# Editing a minibinder against a Zn-ribbon OB-fold protein

The starting design was an 85-residue helical minibinder set against a Zn-ribbon domain-containing OB-fold protein from an Actinomycetes bacterium.

Target: MDPAAREFYRRLAEDGSLATTRCETCRRTSFPPRVRCPGCGAPQEWVELPRRGRLHAFTTQETAARFRAPAVLALTELGEAVLPGIVNAPYESLAIGQEVHVELRREPETGLTLLGFEPA

Starting binder: QSFIERVEKAIKELEETGELTEEVLKIFYLASARVEYGVLLGLPEKIADELGKGMKISKKNSPKNVIEIAKYFLKNLKDYEKENQ

Here is the predicted structure of the unmutated complex.
């Protein structure tokens, strides 16, 4: 398993911490987190992401394997990063630019803490 | 052709036609699964692909939104491949 992916999941599941990586040299924050900066190869540090942001784009999926179906998969701007996640709202009620907040959920069947979004 | 090239072709076709075909949407869901389960969660690529194949087609989606999300996934797949070469 990729080390950065493992750490992201561990922080989310065990600490309730939503974090990604920021390059120590070029200072760019990006998602998904990586051990080395994709641009310059320098080491990265973990940084906390804000829990409120705006929908960048979204789609409905008739059967979403990771949560439940039907589901809305969205890209949400959280500070300097754009993260994918499931939105807990009807597809028809959503608009690009709409404010949302992070809604972490523990899935009973898997024990995973999953990233989701709620309308503000 | 590589999976990345298939995603690139699907995005270009969607941009040119504006039409959400079953083939384009299947590739979109596979890309989604590879990023969300493969890159982010570290699951084996074969498992991520199986999860992506389990998604049903919906034509309710906006072509613009699908393009935006597909480009996000494409960039992440390219960055991931570059890092692991």
């Amino acid at each position: 398993m990729d080390p950065a992916a493992r750490e992201f999941y561990r922080r989310l599941a065990e600490d309730g911490s939503l974090a990604t990586t920021r390059c120590e040299t070029c200072r760019r924050t990006s998602f998904p987190p990586r051990v080395r900066c994709p641009g310059c190869g320098a080491p990265q540090e973990w940084v906390e992401l804000p829990r409120r942001g705006r929908l960048h784009a979204f789609t409905t999926q008739e059967t979403a394997a990771r949560f439940r179906a039907p589901a809305v998969l969205a890209l949400t701007e959280l500070g300097e990063a754009v993260l994918p996640g499931i939105v807990n709202a009807p597809y028809e009620s959503l608009a690009i630019g709409q404010e949302v907040h992070v809604e972490l959920r523990r899935e009973p069947e898997t024990g995973l803490t999953l990233l989701g979004f709620e309308p503000a | 052709q590589s999976f990345i090239e298939r995603v690139e072709k699907a995005i270009k076709e969607l941009e040119e036609t504006g039409e959400l075909t079953e083939e384009v949407l299947k590739i979109f869901y596979l890309a989604s699964a590879r990023v969300e389960y493969g890159v982010l969660l570290g699951l084996p690529e074969k498992i991520a692909d199986e999860l992506g194949k389990g998604m049903k087609i919906s034509k309710k989606n906006s072509p613009k939104n699908v393009i935006e999300i597909a480009k996000y996934f494409l960039k992440n797949l390219k960055d991931y491949e570059k890092e692991n070469q």

Binder helix 4 lay across the target's strands, touching H56 to T59, L73, L75, V82 and P84, and reached a target loop at P32, R34 and P38. Helix 2 met target Y9, F31, P32, T59 and L73, while a binder loop ran beside target T59 to E62 and reached Y91 and E92.

All structures and effects of edits were inferred from a model's predictions, not measured. Each trial was made on the baseline, the best design up to that point.

## Trial 1: M55I and Y80T

Given M55I and Y80T, the model expected improved binding. In the binder loop, I55 packed on target Q61 as methionine had. On helix 4, T80 hydrogen-bonded to target R34, where tyrosine had only packed. Binder N76 gained a backbone hydrogen bond to that arginine, and binder Y72 bonded to the backbone of target F31. The smaller threonine may have let the helix settle closer. Both edits entered the baseline.

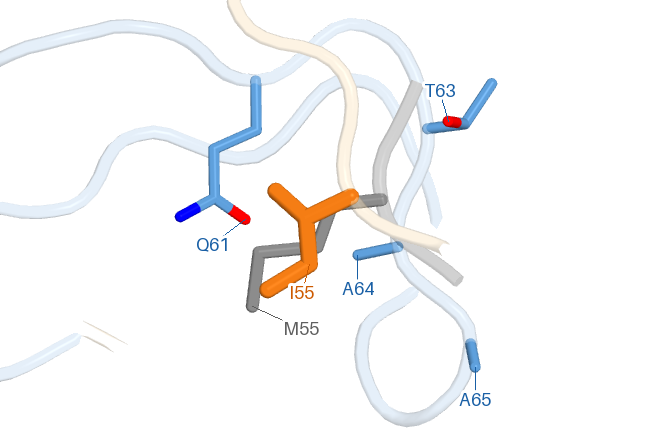
M55I near target Q61 and T63, with the old side chain gray, the new one orange and target residues blue. These views use one predicted model apiece and draw its polar contacts as dashes; the text goes by what most predictions agree on, which may be fewer bonds.

## Trial 2: I55M and K82L

Introducing I55M and K82L brought no real shift in predicted binding. The restored methionine touched target Q61 and T63, and position 82 on helix 4 only grazed target P38 with either side chain. This hinted that Y80T had supplied the earlier gain. Neither edit was kept.

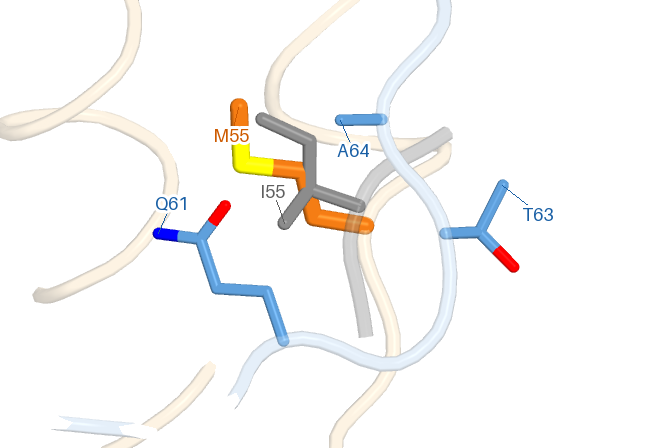
I55M beside target Q61, T63 and A64.

## Trial 3: V39L and K82L

V39L with K82L likely left complex formation unaffected. On helix 2, L39 rested on target P32 as valine had, and L82 remained peripheral. One greasy side chain seemed to serve about as well as the other, and the baseline stood.

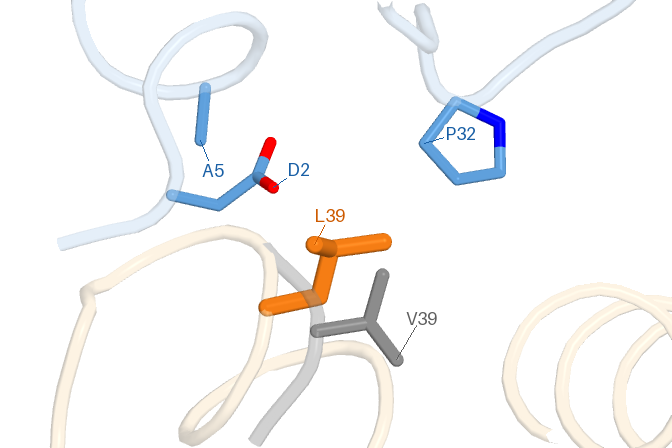
V39L near target D2, A5 and P32.

## Trial 4: Y72V and N76D

With Y72V and N76D, predicted affinity fell below the baseline. Binder Y72 had covered target L75, V82 and P84 while hydrogen-bonding to the backbones of F31 and V82. Valine, short and without a hydroxyl, reached only L75. One turn along helix 4, D76 kept its backbone bond to target R34 but left P32. Either loss could have mattered, and both edits were dropped.

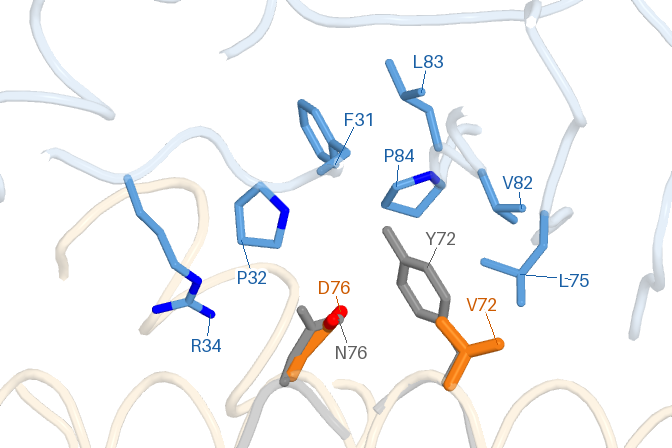
Y72V and N76D among target F31, P32, R34, L75, V82 and P84.

## Trial 5: V39T and Y72H

The V39T, Y72H variant was expected to bind less tightly than the baseline. H72 still packed on target L75 and V82 but lost P84 and the backbone hydrogen bonds, suggesting that a smaller ring could not span this site. The more polar T39 only brushed target P32 and R34, and binder F73 left target L73. The pair was discarded.

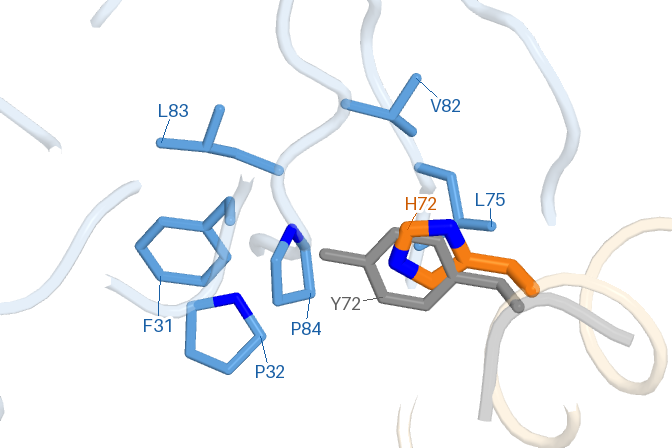
Y72H near target F31, L75, V82 and P84.

## Trial 6: L40E and E68G

Given L40E and E68G, the model expected greatly diminished binding. On helix 2, L40 had packed on target F31 and P32, a nonpolar patch that the charged glutamate hardly touched. Glycine gave up binder E68's hydrogen bond to target H56 and may also have loosened helix 4, where Y72 lost its backbone partners. Neither edit was kept.

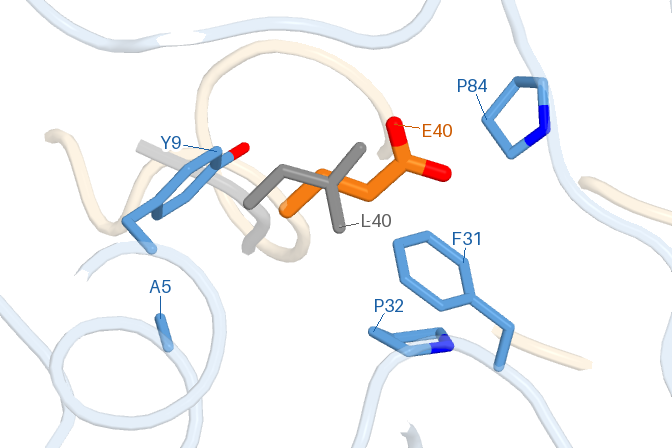
L40E near target Y9, F31, P32 and P84.

## Trial 7: I57N and K59Y

Introducing I57N and K59Y brought a decline in predicted binding. Both loop positions had made only glancing contact, near target E62, and Y59 found no steady partner. Yet the pose shifted, and binder N61 lost its hydrogen bond to the backbone of target T60. These residues may have helped shape the loop. The baseline was unchanged.

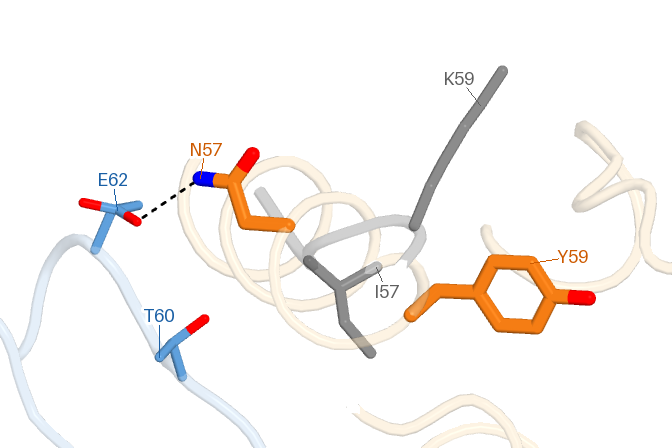
I57N and K59Y near target T60 and E62, with the old binder laid onto the new pose.

## Trial 8: L41Y and N61L

L41Y with N61L likely disfavored complex formation. On helix 2, Y41 kept leucine's contacts with target Y9 and L112 and added L114. In the loop, L61 packed on target T60 but could not replace asparagine's hydrogen bond to that backbone, the more plausible cost. Both edits were dropped.

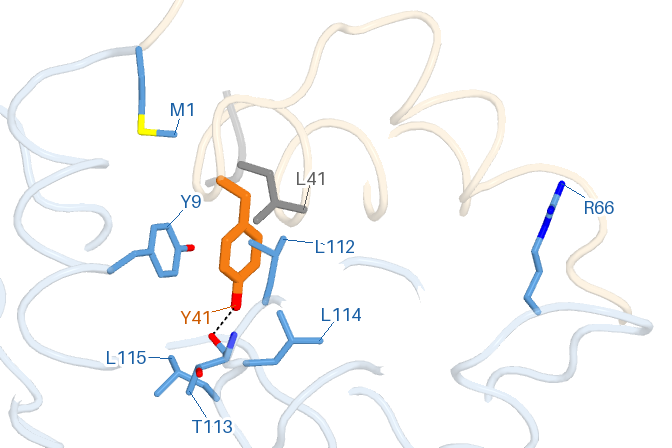
L41Y among target Y9, L112 and L114.

## Trial 9: N61L and I69V

With N61L and I69V, predicted affinity dropped far below the baseline, and the model could not place the binder reliably. On helix 4, I69 had nestled against target A57, F58, T59 and L75. Since N61L had still allowed a pose in trial 8, shortening this isoleucine may have compounded the damage. The variant was set aside.

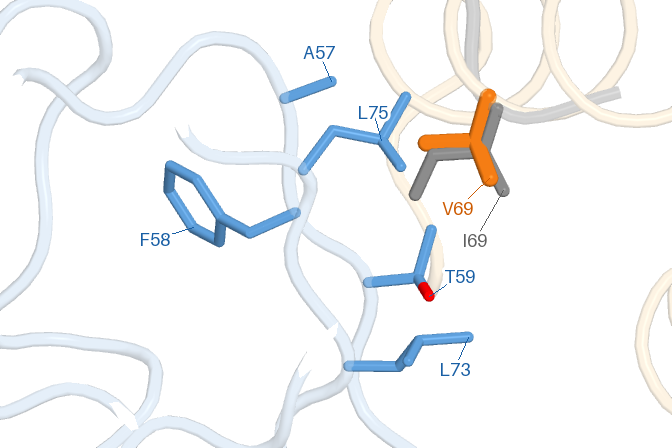
I69V near target A57, F58, T59 and L75, with the variant laid onto the earlier design's pose.

## Trial 10: L40H and D79N

The L40H, D79N variant was expected to bind much less tightly than the baseline. H40 still touched target F31 and P32 and added P84, while N79 on helix 4 packed on target P38 as aspartate had. Binder Y72 lost its bond to target F31, but the contacts hardly explained so large a fall. Neither edit was kept.

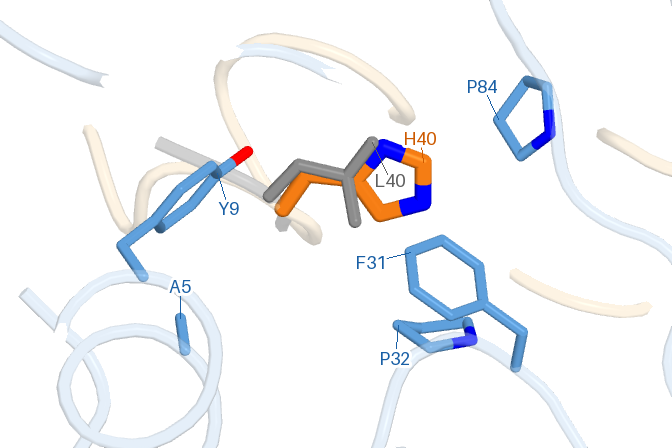
L40H beside target F31, P32 and P84.

## Trial 11: K59R and D79N

Given K59R and D79N, the model expected essentially unaltered binding. Binder R59 lost lysine's faint touch on target E62, and N79 again lay on target P38. With D79N tolerated here, L40H became the likelier cause of the previous decline, perhaps because a polar ring suited that nonpolar patch poorly. The baseline stood.

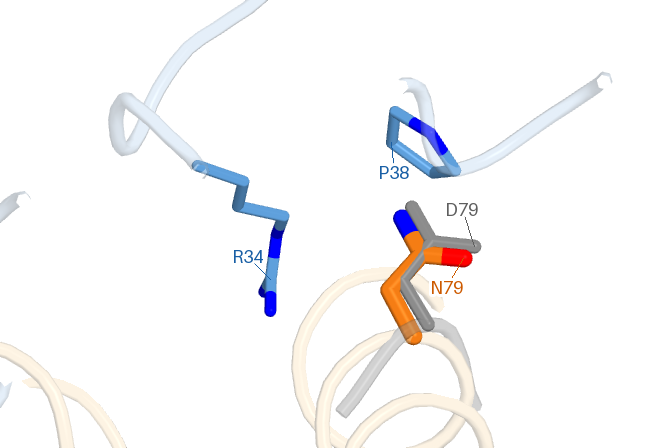
D79N beside target R34 and P38.

## Trial 12: N61K and E68M

Introducing N61K and E68M lowered predicted binding. K61 abandoned target T59 and T60 and merely grazed Y91. M68 packed on target H56 and A57 but lacked glutamate's hydrogen bond to the histidine. Extra packing apparently did not repay the lost polar contacts, and both edits were dropped.

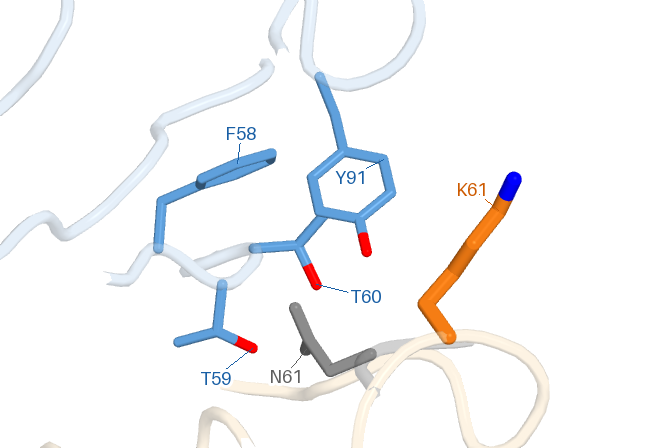
N61K near target T59, T60 and Y91.

## Trial 13: F28N and E83A

F28N with E83A likely left complex formation unaffected. On helix 2, F28 had by now only skimmed target T59, and asparagine found no steady partner. Near the end of helix 4, A83 gave up the salt bridge to target R34. Exposed charge pairs often contribute little because water competes for them, which may have applied here. Neither edit was kept.

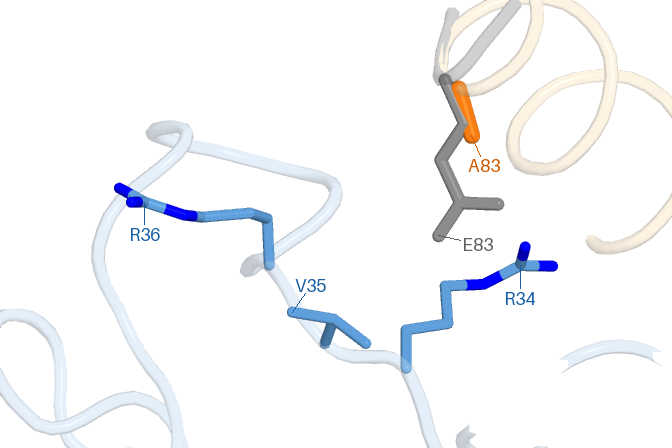
E83A near target R34, V35 and R36.

## Trial 14: F28M and N76T

With F28M and N76T, predicted affinity rose above the baseline. M28 remained marginal at target T59, and T76 kept asparagine's packing on target P32 and backbone bond to R34. Threonine's methyl group may have suited the proline, but the contacts did not explain the gain. Binder Y72 even lost its bond to target F31, which thus seemed dispensable. Both edits joined the baseline.

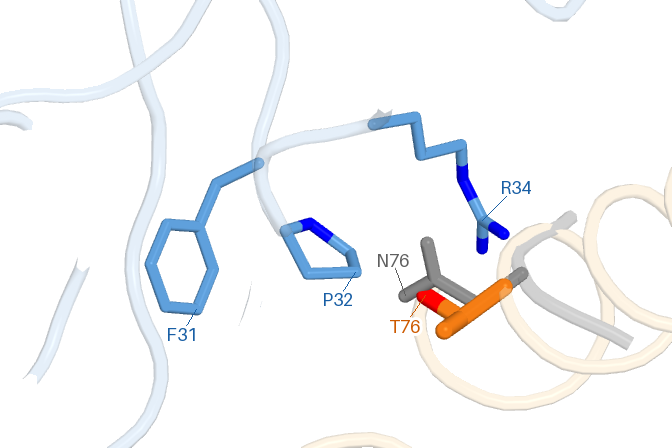
N76T beside target F31, P32 and R34.

## Trial 15: L40Q and N61E

The L40Q, N61E variant was expected to bind less tightly than the baseline. Q40 held target F31 but lost P32. E61 kept a hydrogen bond to the backbone of target T60 and added one to T59, although neighboring binder K60 stopped packing on target T60 and Y91. Lost packing at either site may have outweighed the new bond. The pair was discarded.

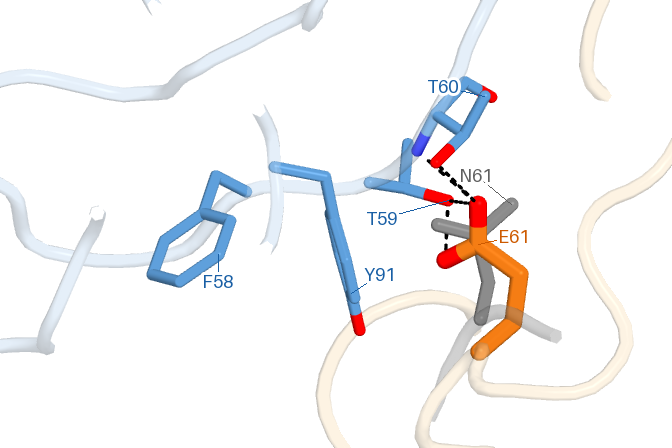
N61E near target T59, T60 and Y91.

## Trial 16: S32E and E36L

Given S32E and E36L, the model expected improved binding. On helix 2, S32 had scarcely reached the target, whereas the longer glutamate hydrogen-bonded to target Q61 and packed on L73. One turn along, E36 had no steady partner in the baseline, and leucine packed on target P84. Each new side chain plausibly matched the chemistry opposite it, though their shares could not be separated. Both were carried forward.

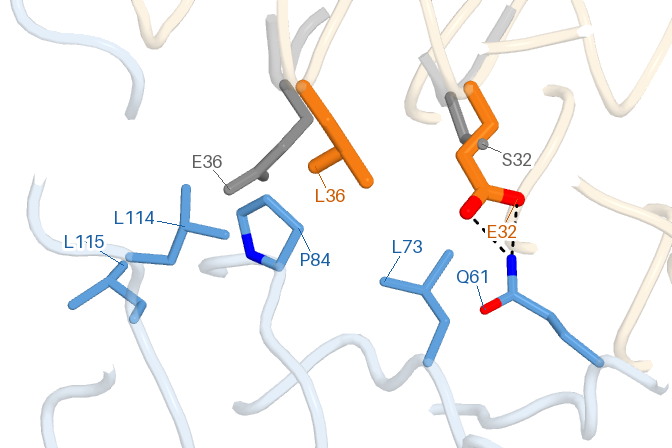
S32E and E36L near target Q61, L73 and P84.

## Trial 17: N61S and Y72E

Introducing N61S and Y72E brought a steep decline in predicted binding, with no trustworthy pose. Serine was probably too short to copy binder N61's bond to target T60, and glutamate replaced the ring that had covered target L75, V82 and P84 with a charge. Neither edit was kept.

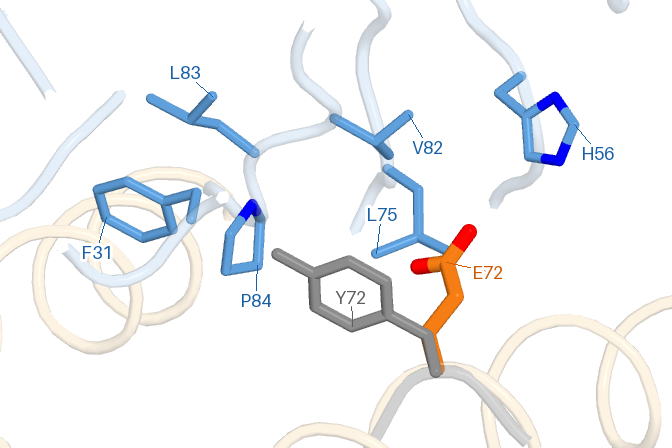
Y72E near target L75, V82 and P84, with the variant laid onto the earlier design's pose.

## Trial 18: I55L and D79V

I55L with D79V likely disfavored complex formation. L55 traded target Q61 for T63. V79 still touched target P38, but binder T76 and T80 lost their hydrogen bonds to target R34, and binder L40 left target P32. Valine, a poor helix former, may have disturbed the end of helix 4, though the edits were not separated. The baseline stood.

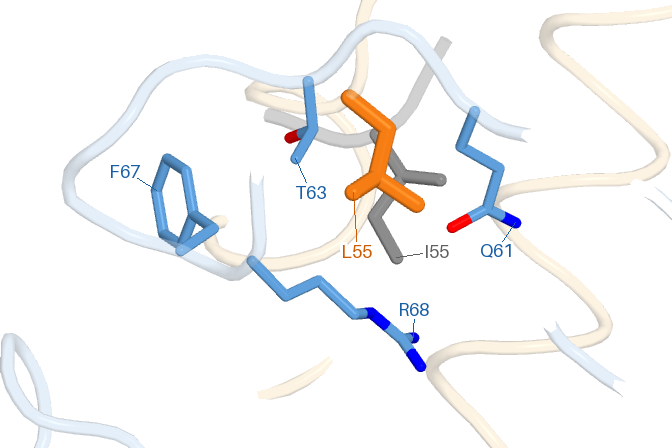
I55L beside target Q61 and T63.

## Trial 19: N61S and N65H

With N61S and N65H, predicted affinity fell far below the baseline, and no dependable pose emerged. On helix 4, N65 had packed on target A57 and F58 and hydrogen-bonded to the F58 backbone. Together with binder N61, it had gripped the same target strand, and replacing both amides probably released that grip. Both edits were dropped.

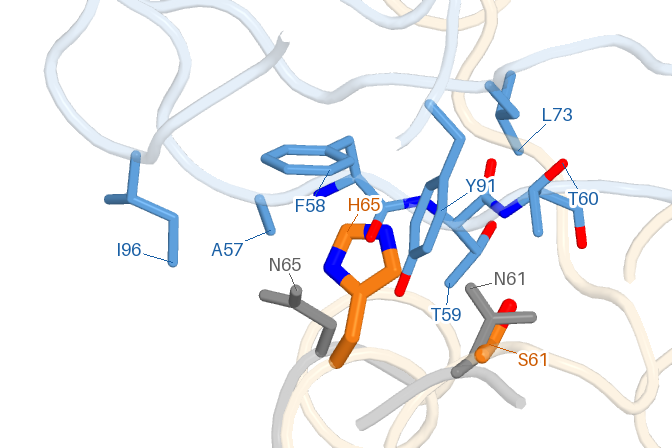
N61S and N65H near target A57, F58, T59 and T60, with the variant laid onto the earlier design's pose.

## The final design

The best design came from trial 16 and carried F28M, S32E, E36L, M55I, N76T and Y80T. It was predicted to bind far better than the start, with a confidently modelled interface.

Final binder: QSFIERVEKAIKELEETGELTEEVLKIMYLAEARVLYGVLLGLPEKIADELGKGIKISKKNSPKNVIEIAKYFLKTLKDTEKENQ

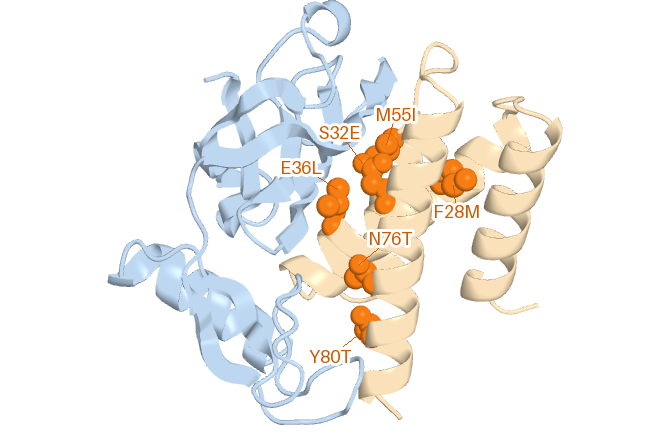
The whole final complex, with the target pale blue, the binder pale orange and side chains that differ from the start as orange spheres.

## What this target wants

Although edits always came in pairs, the predictions favored a consistent pattern. Binder L40, I69 and Y72 carried the nonpolar core: leucine against target F31 and P32, isoleucine against A57 to T59 and L75, and tyrosine across L75, V82 and P84, with its hydroxyl able to reach the backbone. Asparagines at binder 61 and 65 suited the backbone of target T60 and F58, and glutamate at 68 suited target H56.

Around that core, the model favored threonines at binder 76 and 80 by target P32 and R34, glutamate at 32 toward target Q61, and leucine at 36 on target P84. Binder positions 28, 82 and 83 appeared permissive.

The predictions argued against polar or charged residues at binder 40, smaller side chains at 69 or 72, replacing either asparagine, and changes that pulled the binder loop off the target strand or helix 4 away from target R34.